# Substitutions in a nanobody against a NifU domain

The surface covered by this nanobody combined an exposed strand edge, a hydrophobic patch and charged groups on the neighbouring helices. It belonged to the NIF system FeS cluster assembly NifU C-terminal domain-containing protein of an unclassified Campylobacter. All structures and binding outcomes here were computed predictions, not measurements.

Target sequence: MLPFSDEELIEPAKASLAKNLYILERDGGGLEFLGVKNGVVYIKLIGACSGCVASHTTLKYALEKNLKIDIHPDLTLINLNGGKDEFAKL

Starting nanobody: QVQLQESGGGLVQAGGSLRLSCAASGRTFSLNYMGWFRKAPGKEREFVAAILLSNGRTYYADSVKGRFAFSRDNAKNTVYLQMNSLKPEDTAVYYCVATLPKGGLLIIEDDIDYWGQGTQVTVSS

A model of the two together, with the target as the first chain:
């Protein structure tokens, strides 16, 4: 379905996230990029204590939507609370 | 262009405190954030804390929130990490990090521009 390998998606995903990060900054949040696996972009949300609802909405409307627009509609975005250690076990 | 020098590591008993320092020198005016990563045995390097230099806002990993406090001294180009209520799982090499502008707090370990040498923190039970 995706015409790209996970390796090929890394730099475009980083660029898309960086371009749209200002939305998280507005709510006092940030993110850690963990990697790409099977067409899924994995991140760990940082800060964002007031934004449980806002953080999830931002993922759906700003970050994930823009990944689909910037790269490919089949890309999805997932937040891993366990961070890099959890990503490494996937 | 930027050099980071950590200090303040050491051995401390559980429940104790340490303060890490990181002095930045060179072309520091262009940095986006300064922060701390740590590497514990058998674990991936993980984000600990950061300060966004444009607005002074601080950010913490969930594992250290409420126990660690980040601050800076702009006159000395130095940031500090006050570590309280230390636990054995906080044992790690702590690295000061800094990066060039990216428009907010986006942490990409592989793209961090500047790393310090690391300072060992050991928390005994």
């Amino acid at each position: 379905m995706l015409p790209f390998s996970d390796e090929e998606l890394i730099e475009p995903a980083k660029a898309s996230l960086a371009k749209n990060l200002y939305i998280l900054e507005r709510d006092g949040g940030g993110l850690e990029f963990l990697g790409v696996k099977n067409g899924v972009v994995y991140i760990k949300l940082i800060g964002a204590c007031s934004g449980c609802v806002a953080s999830h909405t931002t993922l759906k409307y700003a970050l994930e939507k823009n990944l689909k627009i910037d790269i490919h509609p089949d890309l999805t975005l997932i937040n891993l609370n366990g961070g890099k250690d959890e990503f490494a076990k996937l | 262009q930027v050099q980071l020098q950590e200090s303040g590591g050491g051995l401390v008993q559980a429940g104790g405190s340490l303060r890490l320092s990181c002095a930045a020198s060179g072309r520091t005016f262009s940095l986006n954030y300064m922060g701390w990563f740590r590497k514990a045995p058998g674990k991936e390097r993980e984000f600990v804390a950061a300060i966004l230099l444009s607005n002074g806002r601080t950010y913490y990993a969930d594992s250290v929130k409420g126990r660690f406090a980040f601050s800076r001294d702009n006159a000395k180009n130095t940031v500090y990490l006050q570590m309280n209520s230390l636990k054995p799982e906080d044992t790690a090499v702590y690295y000061c990090v800094a990066t060039l502008p990216k428009g907010g707090l986006l942490i990409i370990e592989d793209d961090i521009d500047y790393w310090g040498q690391g300072t060992q923190v050991t928390v005994s039970s």

Numbering runs sequentially along each chain, not by an antibody scheme. At the start, the binder's CDR3 paired with the target strand at Leu31 and Phe33, while CDR2 lay over target Gly28, Gly29 and Ile46. The binder's framework reached target Lys84, Asp85 and Ala88. Each variant was compared with the parent sequence, the best design up to that point.

## 1. Leu100 to Lys

Predicted binding after Leu100 to Lys was stronger. Neither side chain at this CDR3 position made steady contact with the target, and binder Leu106 lost its packing against target Leu21, so the contacts did not explain the gain. Lys100 entered the parent sequence.

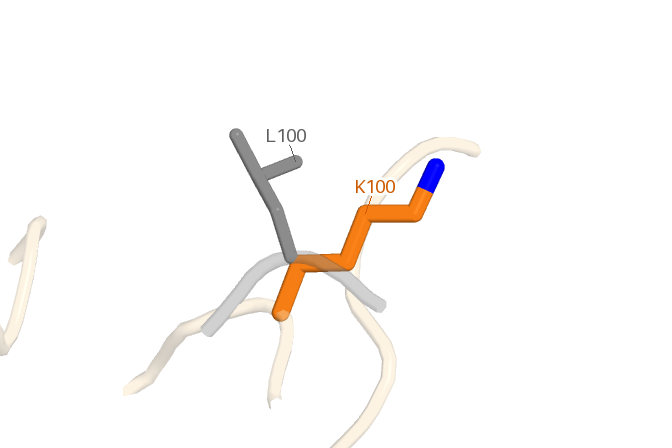
Binder Leu100 to Lys is shown with no target residue near enough to draw; close-ups show old side chains in gray, new ones in orange and target residues in blue. Dashes in these pictures mark polar contacts in a single prediction; the description keeps to bonds found in a majority of the models.

## 2. Thr99 to Asn and Asp111 to Glu

Under Thr99 to Asn and Asp111 to Glu, both in CDR3, predicted binding improved. Position 99 stayed clear of the target. Glu111 kept the salt bridge to target Lys14 and also packed against it, perhaps through its extra methylene, while remaining near the like-charged target Glu11. Elsewhere, binder Leu106 regained target Leu21, and binder Lys43 lost its salt bridge to target Asp85. Neither substitution could be credited alone, and both were carried forward.

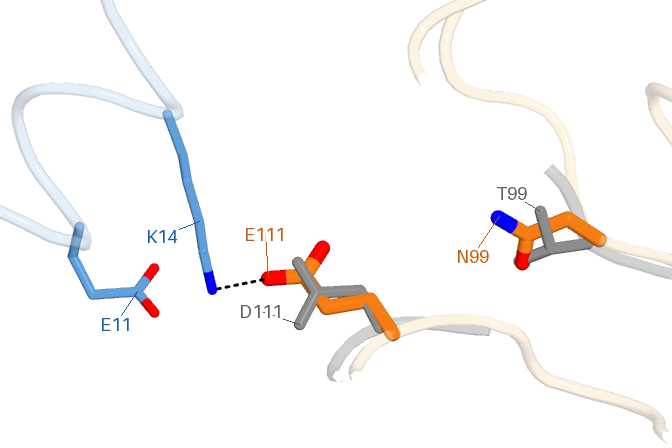
Binder Thr99 to Asn and Asp111 to Glu are shown with target Glu11 and Lys14.

## 3. Leu105 to Phe

When Leu105 was changed to Phe, predicted binding went down. This CDR3 residue kept its backbone hydrogen bond with target Leu31 and its packing on target Ile46, and added contact with target Gly30. The extra contact brought no benefit, possibly because a rigid ring fitted less well than leucine. Leu105 stayed.

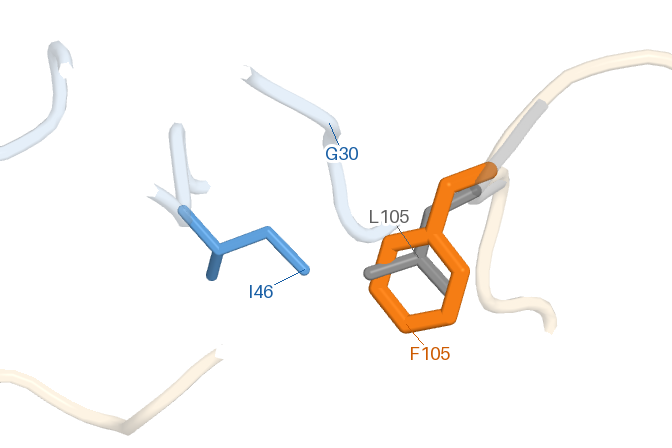
Binder Leu105 to Phe is shown with target Gly30 and Ile46.

## 4. Arg57 to Asp and Gly104 to Ala

Binding after Arg57 to Asp and Gly104 to Ala was predicted to be much weaker, and the complex could not be modelled reliably. In the parent, Arg57 in CDR2 hydrogen-bonded to the backbone of target Glu25 and lay against target Gly28. The backbone of Gly104 in CDR3 also bonded to Glu25. Either an acid near that glutamate or a methyl group in the loop could have been responsible. Both were discarded.

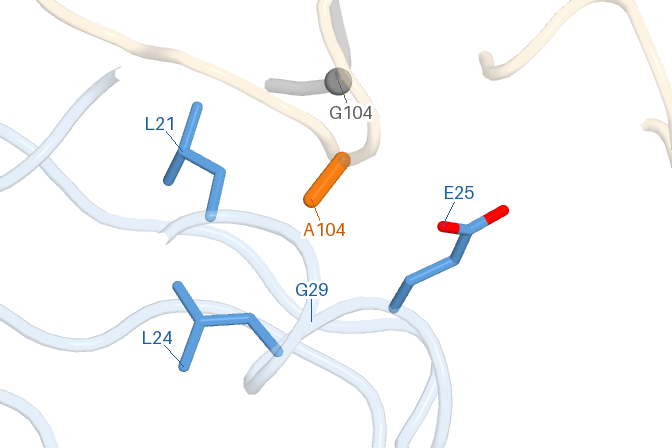
Binder Gly104 to Ala is shown with target Leu21, Leu24, Glu25 and Gly29.

## 5. Ile107 to Glu

Under Ile107 to Glu, predicted binding was severely impaired, with no dependable pose. Ile107 had anchored CDR3 through backbone hydrogen bonds with target Leu31 and Phe33, and had packed on target Glu32. Glutamate favors strand structure less than isoleucine does, and it would probably have repelled Glu32. The parent kept Ile107.

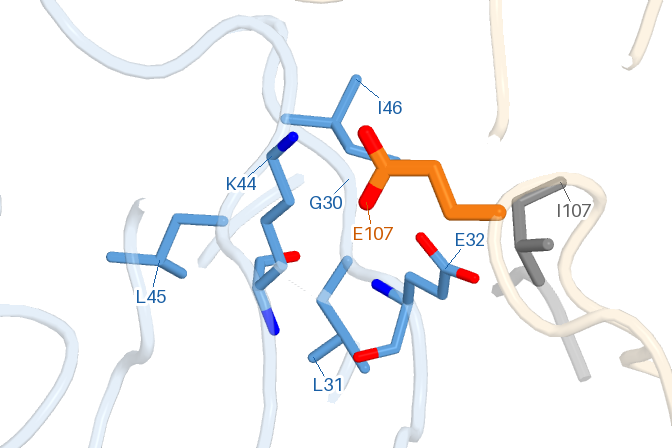
Binder Ile107 to Glu, overlaid on the parent's pose, is shown with target Leu31, Glu32, Lys44 and Ile46.

## 6. Glu111 to Ser

When Glu111 became Ser, predicted binding fell sharply and the binder's placement was uncertain. Short, neutral serine could not replace the salt bridge to target Lys14. That attraction apparently outweighed any repulsion from target Glu11, and Glu111 was retained.

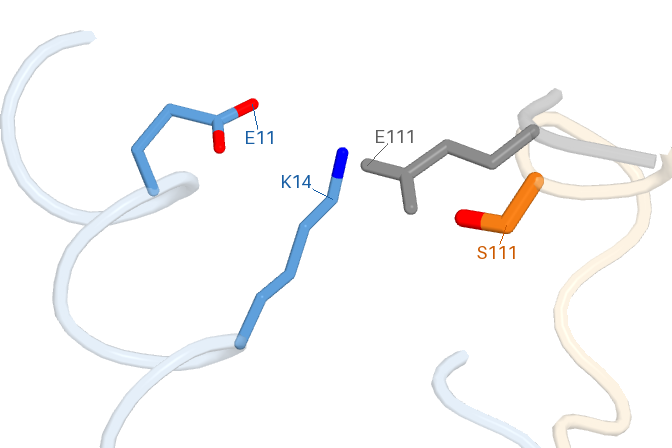
Binder Glu111 to Ser, overlaid on the parent's pose, is shown with target Glu11 and Lys14.

## 7. Gly103 to Asp and Gly104 to Tyr

Predicted binding after Gly103 to Asp and Gly104 to Tyr was far weaker. Gly103 had only grazed target Leu21 and Glu25, and Asp103 made no lasting contact. Tyr104 packed on both target residues but lost the backbone hydrogen bond to Glu25, while binder Leu106 left Leu21. Replacing two flexible glycines may have strained CDR3. Neither change was kept.

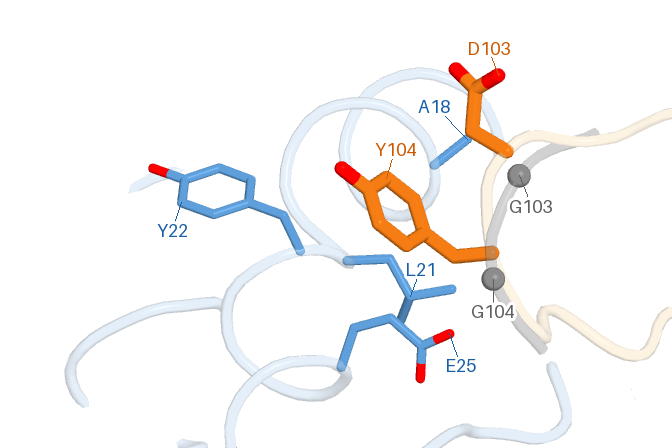
Binder Gly103 to Asp and Gly104 to Tyr are shown with target Ala18, Leu21, Tyr22 and Glu25.

## 8. Gly104 to Tyr and Ile107 to Asn

Under Gly104 to Tyr and Ile107 to Asn, predicted binding was greatly impaired, and no reliable complex emerged. The pair put at risk both the hydrogen bond to target Glu25 and the pairing with target Leu31 and Phe33. Asparagine is polar and a poor strand former, but its effect could not be separated from the tyrosine's. The parent was unchanged.

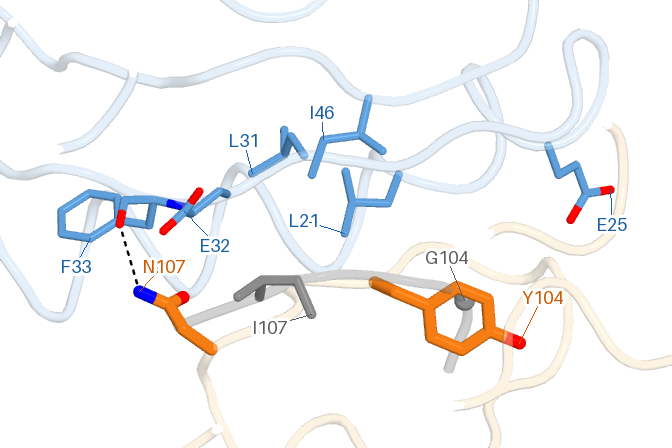
Binder Gly104 to Tyr and Ile107 to Asn are shown with target Leu21, Glu25, Leu31, Glu32, Phe33 and Ile46.

## 9. Leu105 to His

With Leu105 changed to His, predicted binding dropped steeply and the pose became uncertain. Leucine had offered a nonpolar surface to target Ile46, beside its backbone bond with target Leu31. Taken with Phe105, this suggested that rings suited the site poorly, and a polar ring especially so. Leu105 remained.

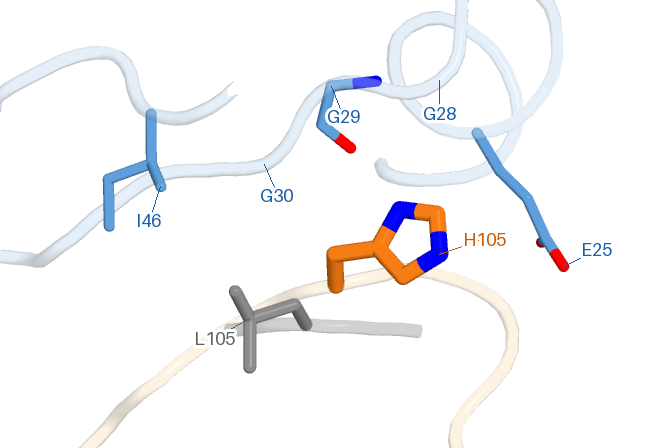
Binder Leu105 to His is shown with target Glu25, Gly28, Gly29, Gly30 and Ile46.

## 10. Tyr33 to Trp

Predicted binding after Tyr33 to Trp was stronger. Neither aromatic residue at this CDR1 position touched the target steadily. Binder Ile107 gained packing on target Ile46, while binder Leu106 lost target Leu21. The larger ring may have adjusted CDR3 indirectly, although the contacts did not establish this. Trp33 joined the parent sequence.

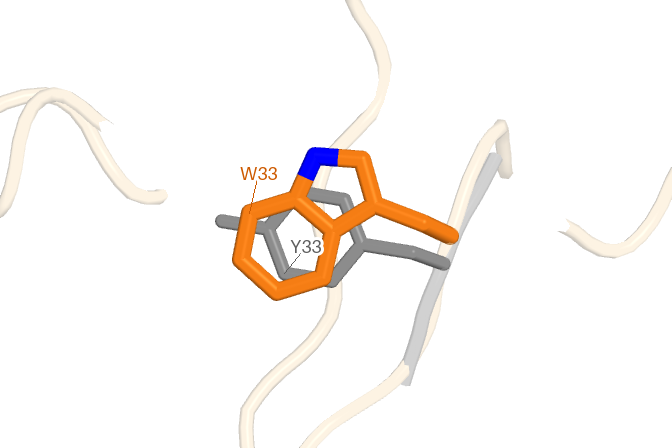
Binder Tyr33 to Trp is shown with no target residue near enough to draw.

## 11. Glu111 to Ile

Under Glu111 to Ile, predicted binding was badly impaired, leaving no trustworthy pose. Isoleucine could in principle have packed against target Lys14, as glutamate did, but it could not form the salt bridge. As with serine, the missing charge was the likely cause. Glu111 stayed.

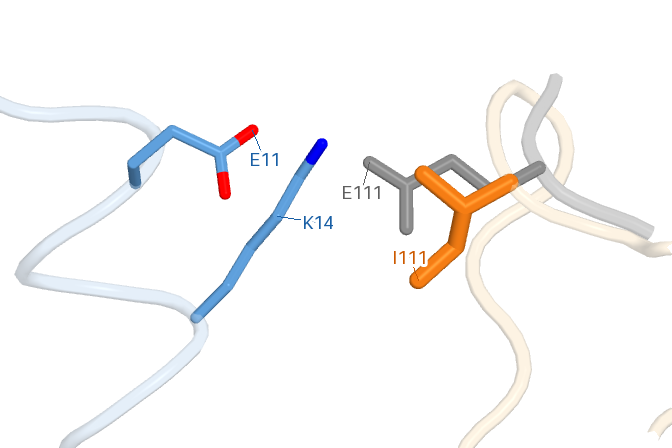
Binder Glu111 to Ile is shown with target Glu11 and Lys14.

## 12. Arg57 to Ser and Tyr59 to Leu

When Arg57 became Ser and Tyr59 became Leu in CDR2, predicted binding went far down. Ser57 lost the arginine's contacts with target Glu25 and Gly28. Leu59 kept the tyrosine's packing on target Gly29 and Ile46 and added target Gly47. This pointed toward the loss of arginine's reach, without clearing the leucine. Both were rejected.

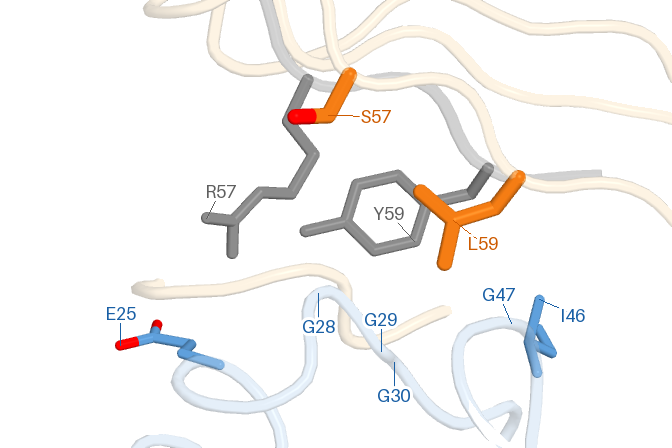
Binder Arg57 to Ser and Tyr59 to Leu are shown with target Glu25, Gly28, Gly29, Ile46 and Gly47.

## 13. Leu106 to Ile and Ile107 to Thr

Binding after Leu106 to Ile and Ile107 to Thr was predicted to be much weaker, with no convincing pose. Leu106 had rested on target Ala18 and Leu31, and Ile107 on target Glu32 and Ile46. Moving the branch point at 106 could have spoiled the fit, while threonine offered less hydrophobic surface at 107. Their effects were not separable, and neither was kept.

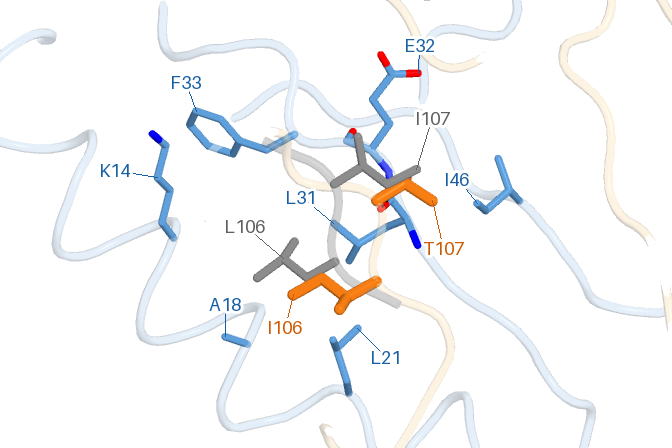
Binder Leu106 to Ile and Ile107 to Thr are shown with target Ala18, Leu31, Glu32, Phe33 and Ile46.

## 14. Gly104 to Ser

Under Gly104 to Ser, predicted binding was strongly impaired. Serine packed on target Leu21 and Glu25 and hydrogen-bonded to Glu25, but glycine's backbone bond was gone. This variant isolated position 104 and suggested that even a small side chain disturbed a loop geometry suited to glycine. Gly104 was retained.

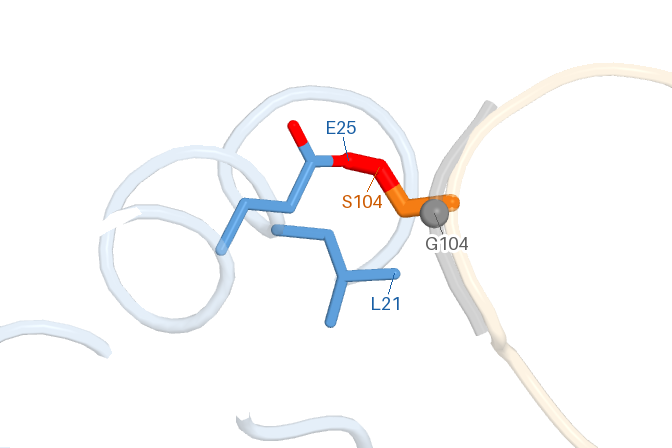
Binder Gly104 to Ser is shown with target Leu21 and Glu25.

## 15. Glu109 to Asp

When Glu109 in CDR3 was shortened to Asp, predicted binding went down. Asp109 kept the salt bridge to target Lys84, packed against it and no longer sat near target Glu32. However, binder Glu44 lost its own bridge to Lys84, and binder Glu46 came near the like-charged target Asp85. These framework changes may have outweighed the local relief. Glu109 stayed.

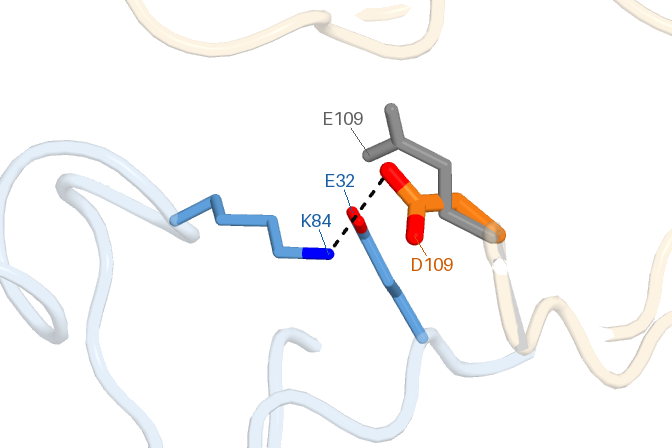
Binder Glu109 to Asp is shown with target Glu32 and Lys84.

## 16. Tyr59 to His and Gly104 to Lys

Predicted binding after Tyr59 to His and Gly104 to Lys was far weaker, and the complex was poorly defined. Histidine offered a smaller, more polar ring to target Gly29 and Ile46. Lysine might have paired with target Glu25, but removing the glycine had already been costly on its own, so the effect of His59 remained unknown. Both were dropped.

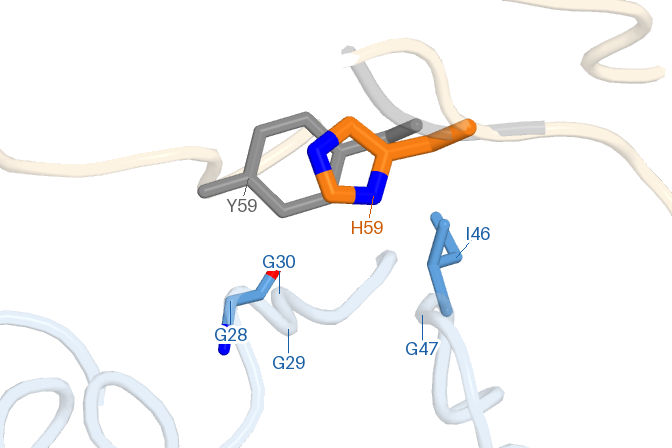
Binder Tyr59 to His is shown with target Gly28, Gly29, Gly30, Ile46 and Gly47.

## 17. Arg57 to Tyr and Glu111 to Asp

Under Arg57 to Tyr and Glu111 to Asp, predicted binding was impaired. Tyr57 lost the contacts with target Glu25 and Gly28, while Asp111 kept the salt bridge to target Lys14 but not the packing. In the framework, binder Lys43 gained a bridge to target Asp85 and binder Glu44 lost one to target Lys84. Either substitution could have contributed, and the parent stood.

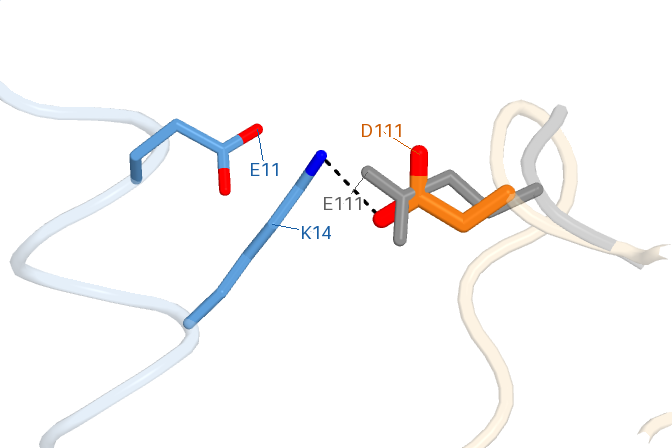
Binder Glu111 to Asp is shown with target Glu11 and Lys14.

## What the predictions favored

The best design was variant 10, which carried Tyr33 to Trp, Thr99 to Asn, Leu100 to Lys and Asp111 to Glu. Its interface was modelled with confidence, and its predicted binding was much stronger than that of the starting nanobody.

Final nanobody: QVQLQESGGGLVQAGGSLRLSCAASGRTFSLNWMGWFRKAPGKEREFVAAILLSNGRTYYADSVKGRFAFSRDNAKNTVYLQMNSLKPEDTAVYYCVANKPKGGLLIIEDEIDYWGQGTQVTVSS

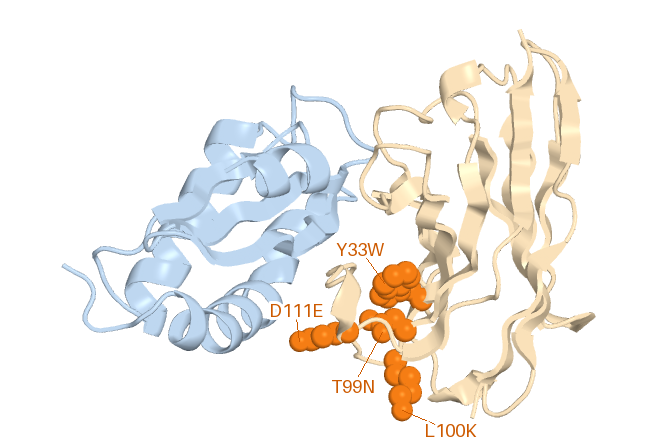
The final complex is shown with the target in pale blue, the binder in pale orange and the side chains that differ from the start as orange spheres.

The predictions favored a hydrophobic CDR3 strand paired with target Leu31 and Phe33, with leucine at binder positions 105 and 106 and isoleucine at 107 and 108. Glycine at 104 bonded to target Glu25, and glutamates at 109 and 111 met target Lys84 and Lys14. Binder Arg57 and Tyr59 covered the region from target Glu25 to Gly29, although neither was tested alone. In the framework, Phe47 packed on target Ile46 and Glu44 bridged to target Lys84.

Three of the four retained substitutions lay outside steady contact with the target, so such positions were worth exploring. Within the interface, the predictions argued against a side chain at binder position 104, a ring at 105, a polar or acidic residue at 107, a shorter acid at 109 and loss of the negative charge at 111.